# A nanobody against a Bradyrhizobium phasin

The target was a phasin family protein from an unclassified Bradyrhizobium, possibly one domain of it: MAESKSSIQIPEQVKEMVEKAIEQAEQGVYRLIEAADKLASVVPNPTTDFSKKLLSMGAQNMNAAFDHARNLLRCSDLQEAANLQAQFLNAQFETASRQLKELYDTPGSDVETSKKSIEIK

The starting nanobody, numbered sequentially along the chain: DVQLQASGGGSVQAGGSLRLSCVASQNISDFFEMGWYRQVPGSQRERVALIYRDLIDYAGSVEGRFTISRDNAKNSIYLQMNNLKPEDSAVYYCRAVVGQIYWGQGTQVTVSS

The two are predicted to dock like this:
């Protein structure tokens, strides 16, 4: 069922304020991720590689979320917003599938241990 | 401060190829993220391809056609763009994350029908 076009007018000043808030949050998240990445490097071992991969995947997911928030902020109507949300969810499902496969192939992980148990040779 | 210099843009016919380059002003081996965004006038910048350490992430619209690569010895990343489509026309920006987010100047890519 097609929805009627609905327009919500947000003042440009408010959009700019929200974009700045998104940018500040993005910078904060990257600083936390980089700090965690450095801590994971303190004692290199196979679980360190798994942890760093999780951090990279977290960054990938957070980047996608911040890009999505910017796109939603600049939408002109509810139908466009709904389409963007559907596209985002589909993309994130595909990303999650690839992330799980990547983790299954990572040496020294708890996922690696579970993978070996399942695949019994 | 990190400076990023992008190059390699130009005009091609649909189905053609281009290779973009981005050179950083310092050693990129410790950068958390590098990659490419693109922007069409009047729209938001959109992700094209990013490298997070060893993890590579492509936008669905370019996957299979574009390839990002990194050469730490030259402090550079590259974007090989094959089978270009008119909707790939945009200004392409290089991005890096190391302590904060840095953006390069854009390079124009124009794909004719």
């Amino acid at each position: 069922m097609a929805e009627s076009k609905s327009s919500i007018q947000i003042p440009e000043q408010v959009k700019e304020m929200v974009e700045k808030a998104i940018e500040q949050a993005e910078q904060g998240v990257y600083r936390l991720i980089e700090a965690a990445d450095k801590l994971a490097s303190v004692v290199p071992n196979p679980t360190t590689d798994f942890s760093k991969k999780l951090l990279s995947m977290g960054a990938q997911n957070m980047n996608a979320a911040f890009d999505h928030a910017r796109n939603l902020l600049r939408c002109s109507d509810l139908q466009e917003a709904a389409n963007l949300q559907a596209q985002f969810l589909n993309a994130q499902f595909e990303t999650a599938s690839r992330q799980l496969k990547e983790l299954y192939d990572t040496p020294g992980s708890d996922v690696e241990t579970s993978k070996k148990s399942i695949e019994i040779k | 401060d990190v400076q990023l210099q992008a190059s390699g843009g130009g005009s091609v016919q649909a189905g053609g190829s281009l290779r973009l380059s981005c050179v950083a002003s310092q050693n990129i081996s410790d950068f958390f993220e590098m990659g490419w965004y693109r922007q069409v006038p009047g729209s938001q910048r959109e992700r094209v391809a990013l490298i997070y350490r060893d993890l590579i992430d492509y936008a669905g619209s370019v996957e299979g056609r574009f390839t990002i690569s990194r050469d730490n010895a030259k402090n550079s990343i590259y974007l090989q763009m094959n089978n270009l489509k008119p909707e790939d026309s945009a200004v392409y920006y290089c991005r890096a994350v190391v302590g904060q987010i840095y953006w390069g100047q854009g390079t124009q890519v124009t794909v004719s029908s």

All structures and binding changes here came from computational predictions of the interface, and none was measured.

## CDR1 and the neighbouring loops

The first step, F32W, gave a large predicted loss. In the binder's CDR1, Phe32 had rested against Tyr30, Ile33, Glu34, Asp37 and Ala59 on the target's helices. Tryptophan kept those partners and also reached the target's Leu55 and Ser56. The contacts alone did not explain the loss, though the larger ring may have fitted poorly.

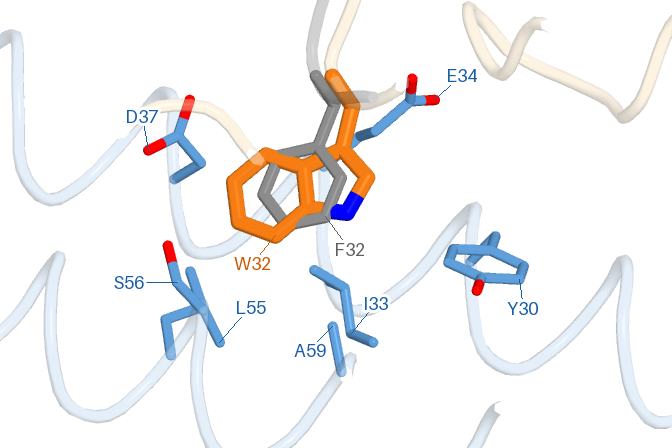
F32W, with the old side chain gray, the new one orange, and target residues including Tyr30, Ile33 and Ala59 blue. Dashes in these pictures mark polar contacts in a single prediction; only those that persist from model to model count as bonds in the text.

With E33Q+Y52F+R53V+V98R, predicted affinity increased, and this became the working design. In CDR1, Gln33 gave up the glutamate's hydrogen bond to the target's Tyr30. In CDR2, Phe52 lost the tyrosine's hydrogen bonds but lay against the target's Ala59, Gln60 and Asn63, while Val53 lost a salt bridge to the target's Asp37. Arg98 in CDR3 only grazed the target, and the binder's Arg95 gained a hydrogen bond to the target's Asn63. These contacts did not account for the gain, and no single mutation could take the credit.

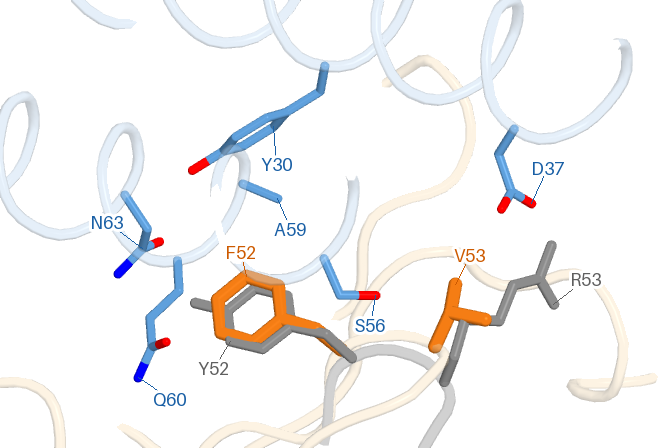
Y52F and R53V beside target residues including Asp37, Ser56, Gln60 and Asn63.

Next, F32Y brought a predicted gain and was carried forward. The binder's ring still sat against the target's Ile33, Glu34 and Ala59, and now met Asp37 too. Its new hydroxyl could hydrogen-bond to the backbone of the target's Ser56, which probably anchored the ring for little extra bulk.

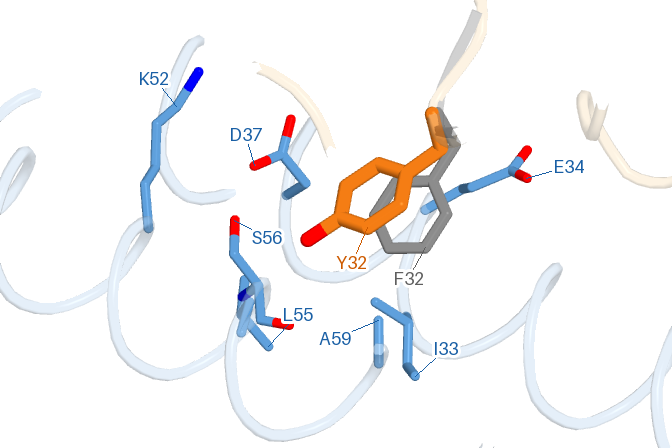
F32Y among target residues including Ile33, Glu34, Asp37, Ser56 and Ala59.

## Across the three loops

Predicted affinity was far lower for L55I+R95Q+R98K+G99S. The binder's Leu55 had covered the target's Ser56, Met57 and Gln60. In CDR3, Arg95 had paired with the target's Glu26, Arg98 had been peripheral, and the Gly99 backbone had hydrogen-bonded to the target's Arg31 and Glu34. The variant could not be placed reliably, so the blame could not be divided.

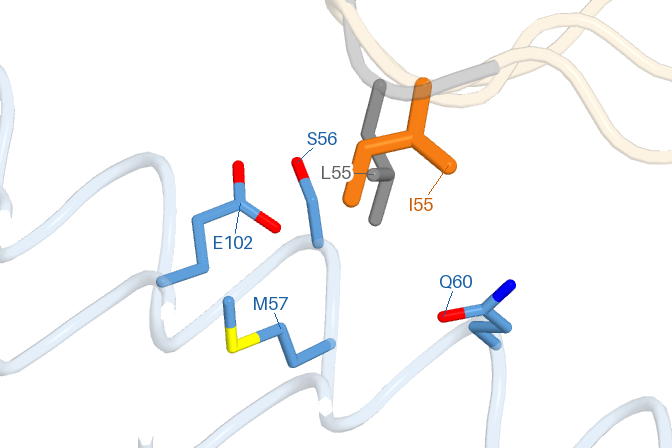
L55I with the target's Ser56, Met57, Gln60 and Glu102.

G99N on its own produced a large predicted loss. No dependable complex emerged to show what became of the backbone bonds to the target's Arg31 and Glu34. Glycine has no side chain and allows unusual backbone angles, and either property might have let CDR3 approach the helix so closely.

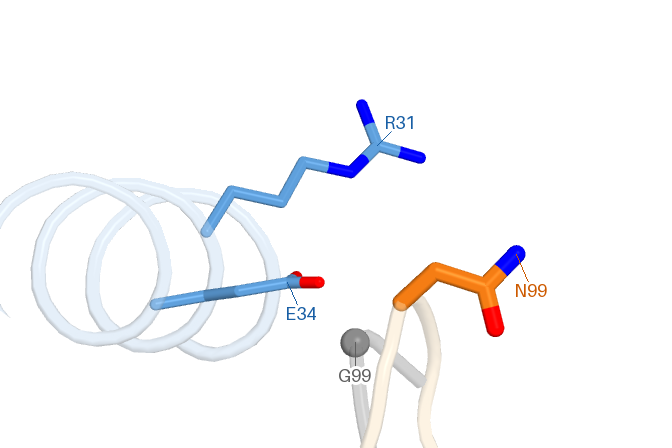
G99N near the target's Arg31 and Glu34.

Back in CDR1, Y32Q sharply decreased predicted affinity. Where tyrosine had bridged two stretches of target helix, glutamine only brushed the target's Tyr30, Arg31 and Glu34. The binder shifted, and its framework Tyr37 lost hydrogen bonds to the target's Asn63 and Asp67. The ring apparently helped hold the whole nanobody in position.

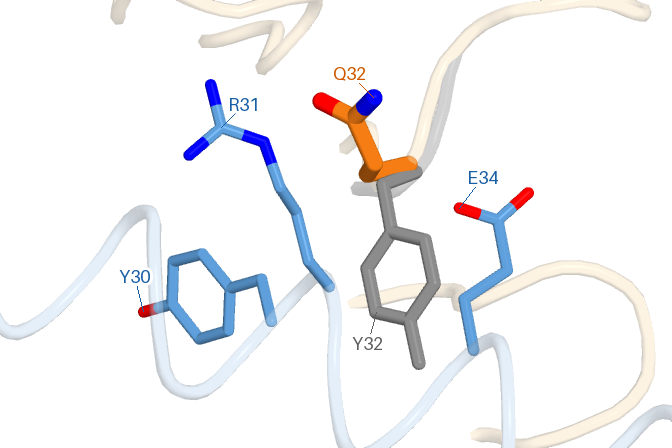
Y32Q with the target's Tyr30, Arg31 and Glu34, the old binder overlaid on the new pose.

For F52W, in CDR2, the result was a large predicted loss. Phenylalanine had lain along the target's Ala59, Gln60 and Asn63, whereas the tryptophan variant had no convincing binding mode. A double ring may have been too much for a spot that had accepted both phenylalanine and tyrosine.

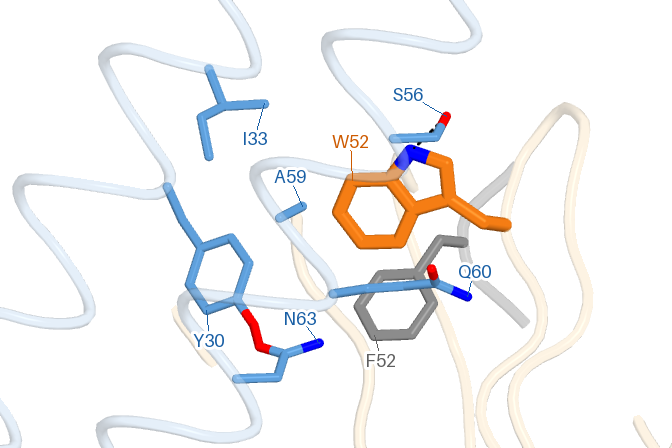
F52W with target residues including Ala59, Gln60 and Asn63.

Nearby, L50Y left predicted affinity much lower. The binder's Leu50 had made only glancing contact with the target's Asn63, and with tyrosine the complex became uncertain. So light a contact did not necessarily mean spare room, and the ring may have crowded the target or neighbouring binder residues.

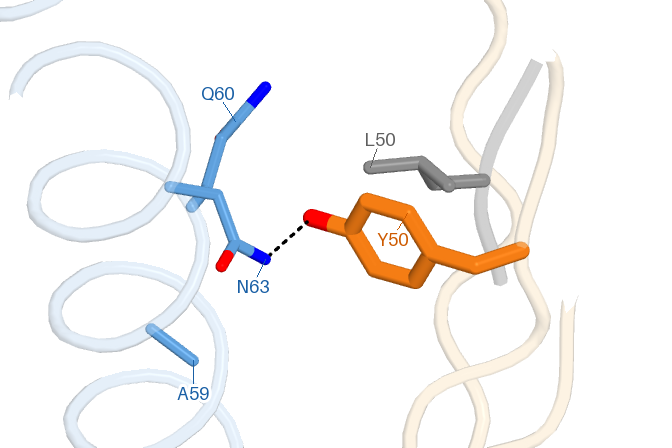
L50Y beside the target's Ala59, Gln60 and Asn63.

The next step, L55F+V97I+G99D+Q100L, came with a large predicted loss. The binder moved, and its Phe55 left the target's Met57 and Gln60 for a patch including Ile33 and Lys52. In CDR3, Ile97 reached beyond the target's Tyr30 to Glu26 and Gln27, Asp99 bonded through its backbone to the target's Gln27 instead of Arg31 and Glu34, and Leu100 stayed marginal. The new contacts came as the binder's Tyr32 lost its bond to the target's Ser56.

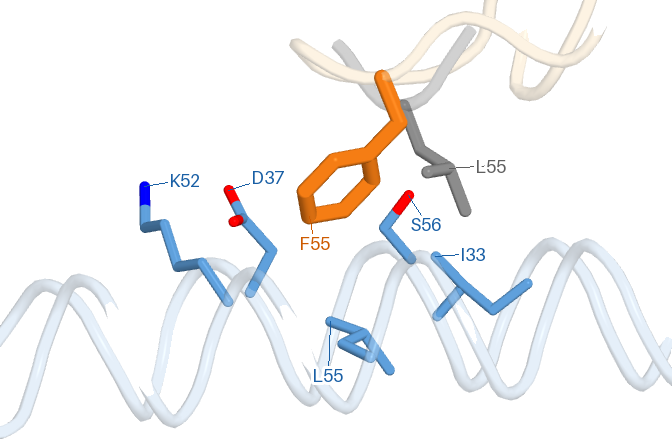
L55F with target residues including Ile33, Lys52 and Ser56, the old binder overlaid on the new pose.

With Y32N, predicted affinity fell steeply. Asparagine hydrogen-bonded to the target's Glu34 but supplied none of the ring's broad packing. As with glutamine, the pose changed and the binder's Tyr37 let go of the target's Asn63 and Asp67. A polar contact seemed a poor exchange for an aromatic surface.

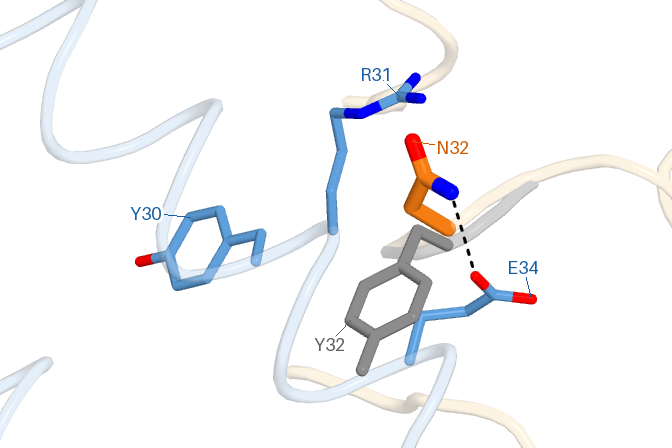
Y32N near the target's Tyr30, Arg31 and Glu34, the old binder overlaid on the new pose.

## CDR3 and its partners across the interface

I101T decreased predicted affinity by a wide margin. The binder's Ile101 had nestled against the target's Glu26, Gln27 and Tyr30, with a backbone hydrogen bond to Gln27. Threonine instead bonded to the target's Glu23 in a shifted complex, and the binder's Tyr32 lost much of its original packing. Isoleucine's larger hydrocarbon surface probably held this end of the interface, even among polar neighbours.

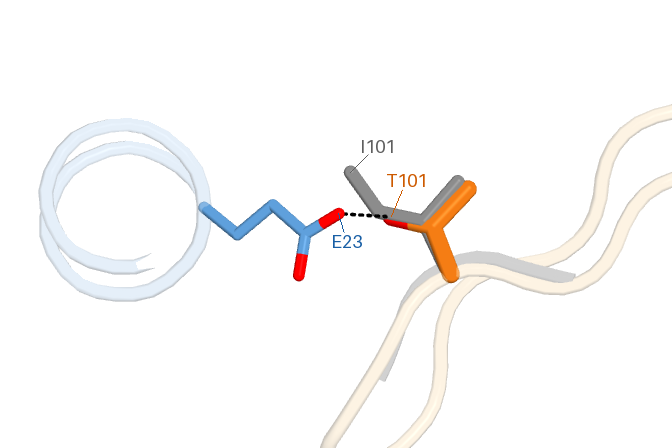
I101T with the target's Glu23, the old binder overlaid on the new pose.

A large predicted loss followed F52N+L55I+D57Y+R95Y. These mutations replaced the CDR2 residues surrounding the target's Gln60, including Asp57, which had hydrogen-bonded to it, and removed the CDR3 salt bridge to the target's Glu26. With no trustworthy structure, their separate effects remained unknown.

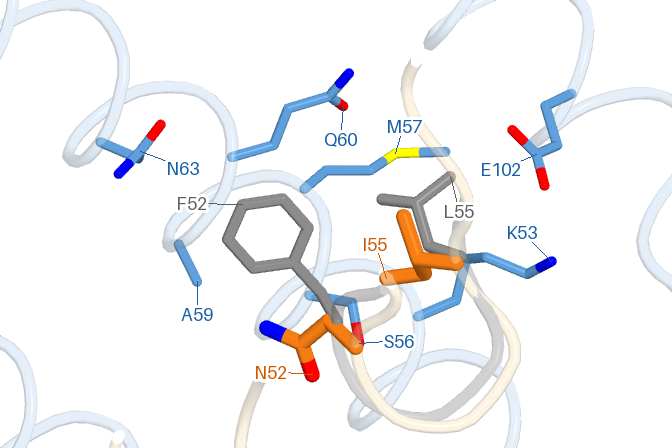
L55I and F52N with target residues including Met57, Gln60 and Asn63, the variant overlaid on the earlier design's pose.

Taken alone, R95S made predicted affinity far lower. Arginine had reached the target's Glu26 and hydrogen-bonded to its Tyr30, despite lying near the target's positively charged Arg70. Serine offered neither length nor charge, and the binder's placement became unreliable.

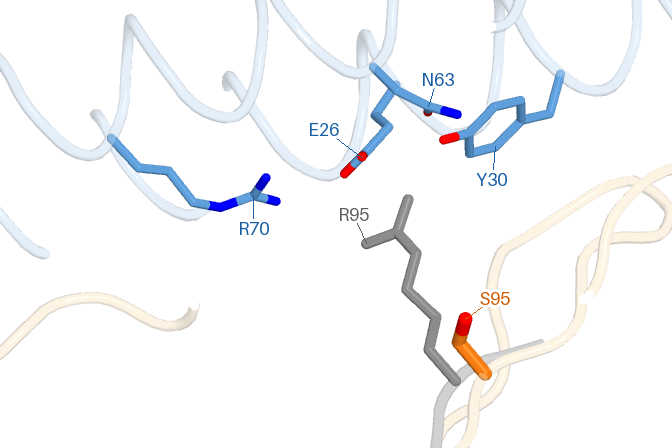
R95S with the target's Glu26, Tyr30, Asn63 and Arg70.

At the same position, R95H gave a large predicted loss. Histidine, shorter and mostly neutral, held no consistent contact with the target, and a new bond from the binder's Tyr32 to the backbone of the target's Leu55 did not compensate. Together with serine, this suggested that arginine's reach and salt bridge outweighed any repulsion from the target's Arg70.

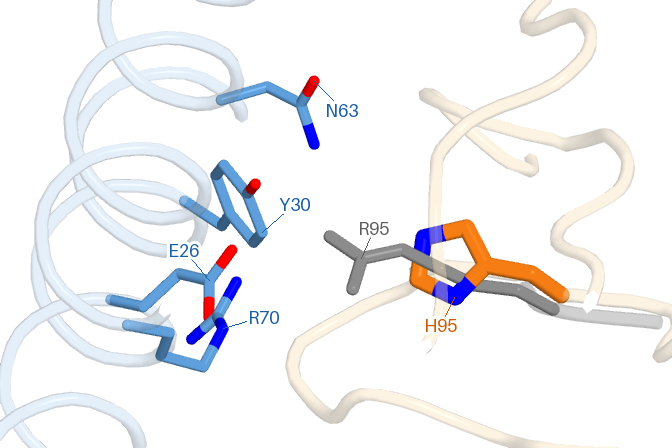
R95H with the target's Glu26, Tyr30, Asn63 and Arg70.

For Y32E+Q33R+L50I+I101T, predicted affinity dropped sharply. The binder's Arg33 found a salt bridge to the target's Glu26, but Glu32 and Ile50 hardly engaged, and Thr101 again turned to the target's Glu23. In the displaced complex, the binder's Tyr37 lost its hydrogen bonds. The set included one mutation already unfavorable alone and removed the CDR1 ring, so it said little about Arg33 or Ile50.

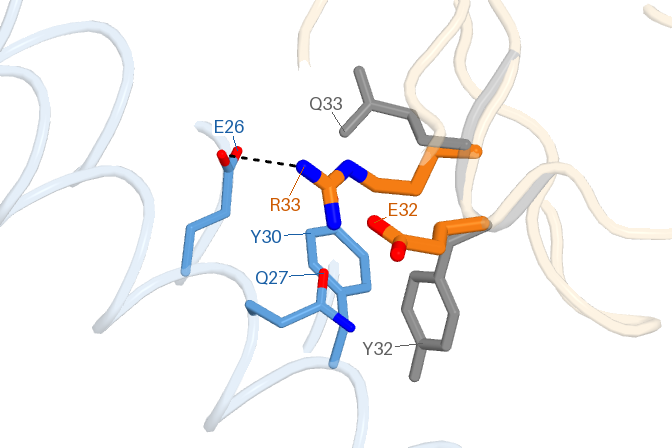
Y32E and Q33R with the target's Glu26, Gln27 and Tyr30, the old binder overlaid on the new pose.

Then came G99E, with a large predicted loss. Glutamate might have been expected to pair with the target's Arg31, but it only skimmed the target's Gln27. The glycine's backbone bonds disappeared, the binder shifted, and its Tyr32 came away from the target's Ser56.

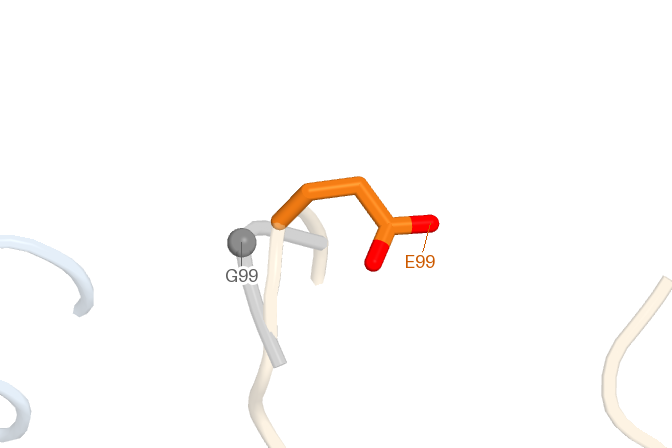
G99E, with the old binder overlaid on the new pose and no target residue close enough to be drawn.

## The loops around the target's Glu34 and Asp37

V53R raised predicted affinity and entered the working design. Valine in CDR2 had scarcely reached the target's Ser56, while arginine, the starting residue, restored the salt bridge to the target's Asp37. This suggested that the second step had produced its gain in spite of R53V. A favorable group of mutations can hide an unfavorable one.

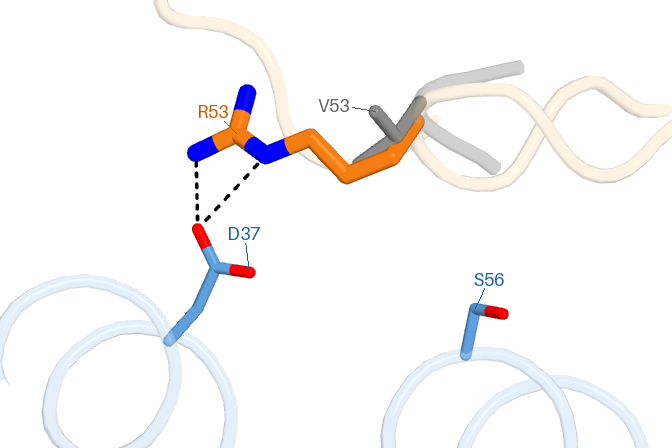
V53R with the target's Asp37 and Ser56.

With Y32I+F52S+R95H+Q100I, predicted affinity was much lower. The binder lost the rings that had rested on either side of the target's Ala59, the salt bridge to the target's Glu26, and the lightly engaged Gln100. No credible pose remained. R95H had already been costly alone, and the other mutations could not be judged separately.

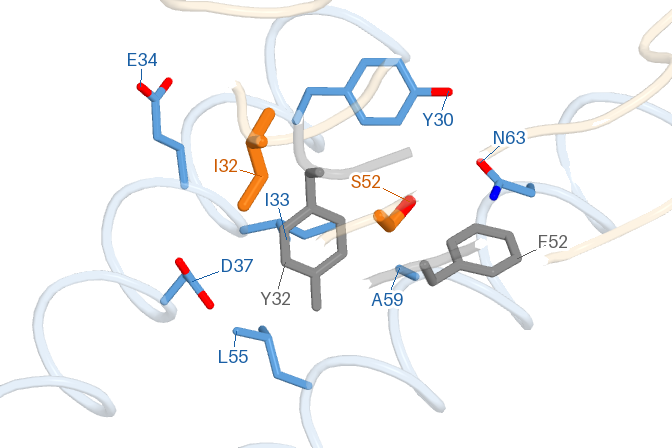
Y32I and F52S with target residues including Tyr30, Ile33, Ala59 and Asn63.

G99L led to a large predicted loss. Leucine made only faint contact with the target's Gln27 and Arg31, the backbone bonds were gone, and the binder's Tyr32 again slid from its site. Neutral polar, acidic and hydrophobic replacements had now fared alike, pointing to glycine's small size or backbone freedom as the likely requirement.

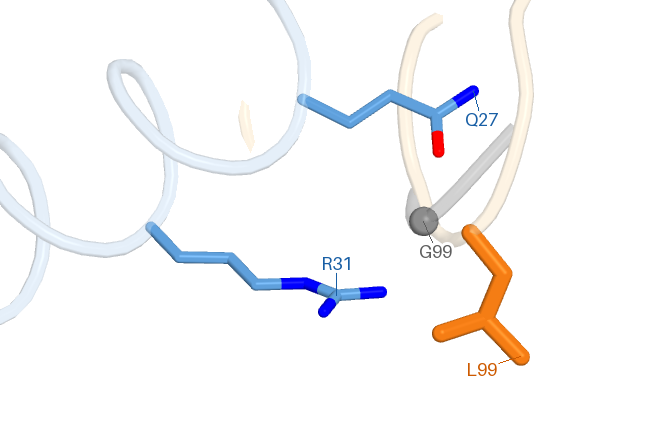
G99L with the target's Gln27 and Arg31, the old binder overlaid on the new pose.

## The whole interface

The best design overall was the working design after V53R: DVQLQASGGGSVQAGGSLRLSCVASQNISDFYQMGWYRQVPGSQRERVALIFRDLIDYAGSVEGRFTISRDNAKNSIYLQMNNLKPEDSAVYYCRAVRGQIYWGQGTQVTVSS

It differed from the start by F32Y+E33Q+Y52F+V98R. Its predicted affinity was far higher, and its interface was modelled with confidence. In this complex, the binder's Gln33 hydrogen-bonded to the target's Tyr30 and Asn63, although E33Q, Y52F and V98R had never been tested individually.

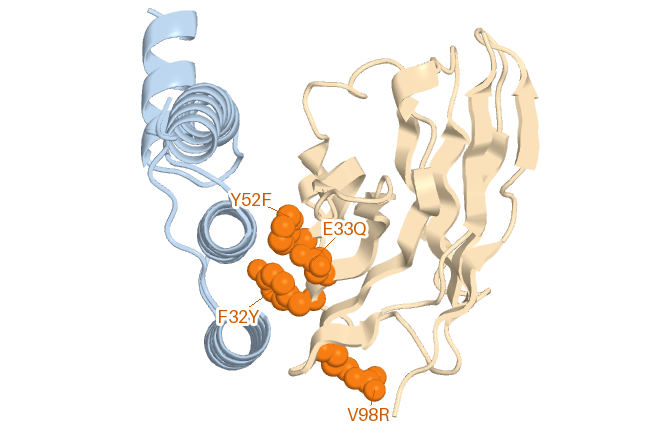
The final complex, with the target pale blue, the binder pale orange, and side chains that differ from the start as orange spheres.

The predictions favored a single aromatic ring at binder position 32, preferably tyrosine, spanning the target's Ile33, Glu34 and Ala59 and bonding to its Ser56 backbone. They favored arginines at binder positions 53 and 95, long enough to pair with the target's Asp37 and Glu26, respectively. In CDR3 they preferred glycine at 99, with its backbone against the target's Arg31 and Glu34, and the hydrophobic isoleucine at 101.

Along the target's stretch from Ser56 to Asp67, the favored design kept the binder's Phe52 and Leu55 for packing, and its Asp57 and framework Tyr37 for hydrogen bonds. The evidence was thinner here, since Leu55 and Asp57 changed only in combinations and Tyr37 never changed.

The predictions argued against tryptophan at binder positions 32 and 52, tyrosine at 50, ringless polar residues at 32, shorter uncharged residues at 95, threonine at 101, and every side chain tried at 99. Above all, they favored preserving the binder's seat on the helices, since new contacts in a shifted pose never made up for those that were lost.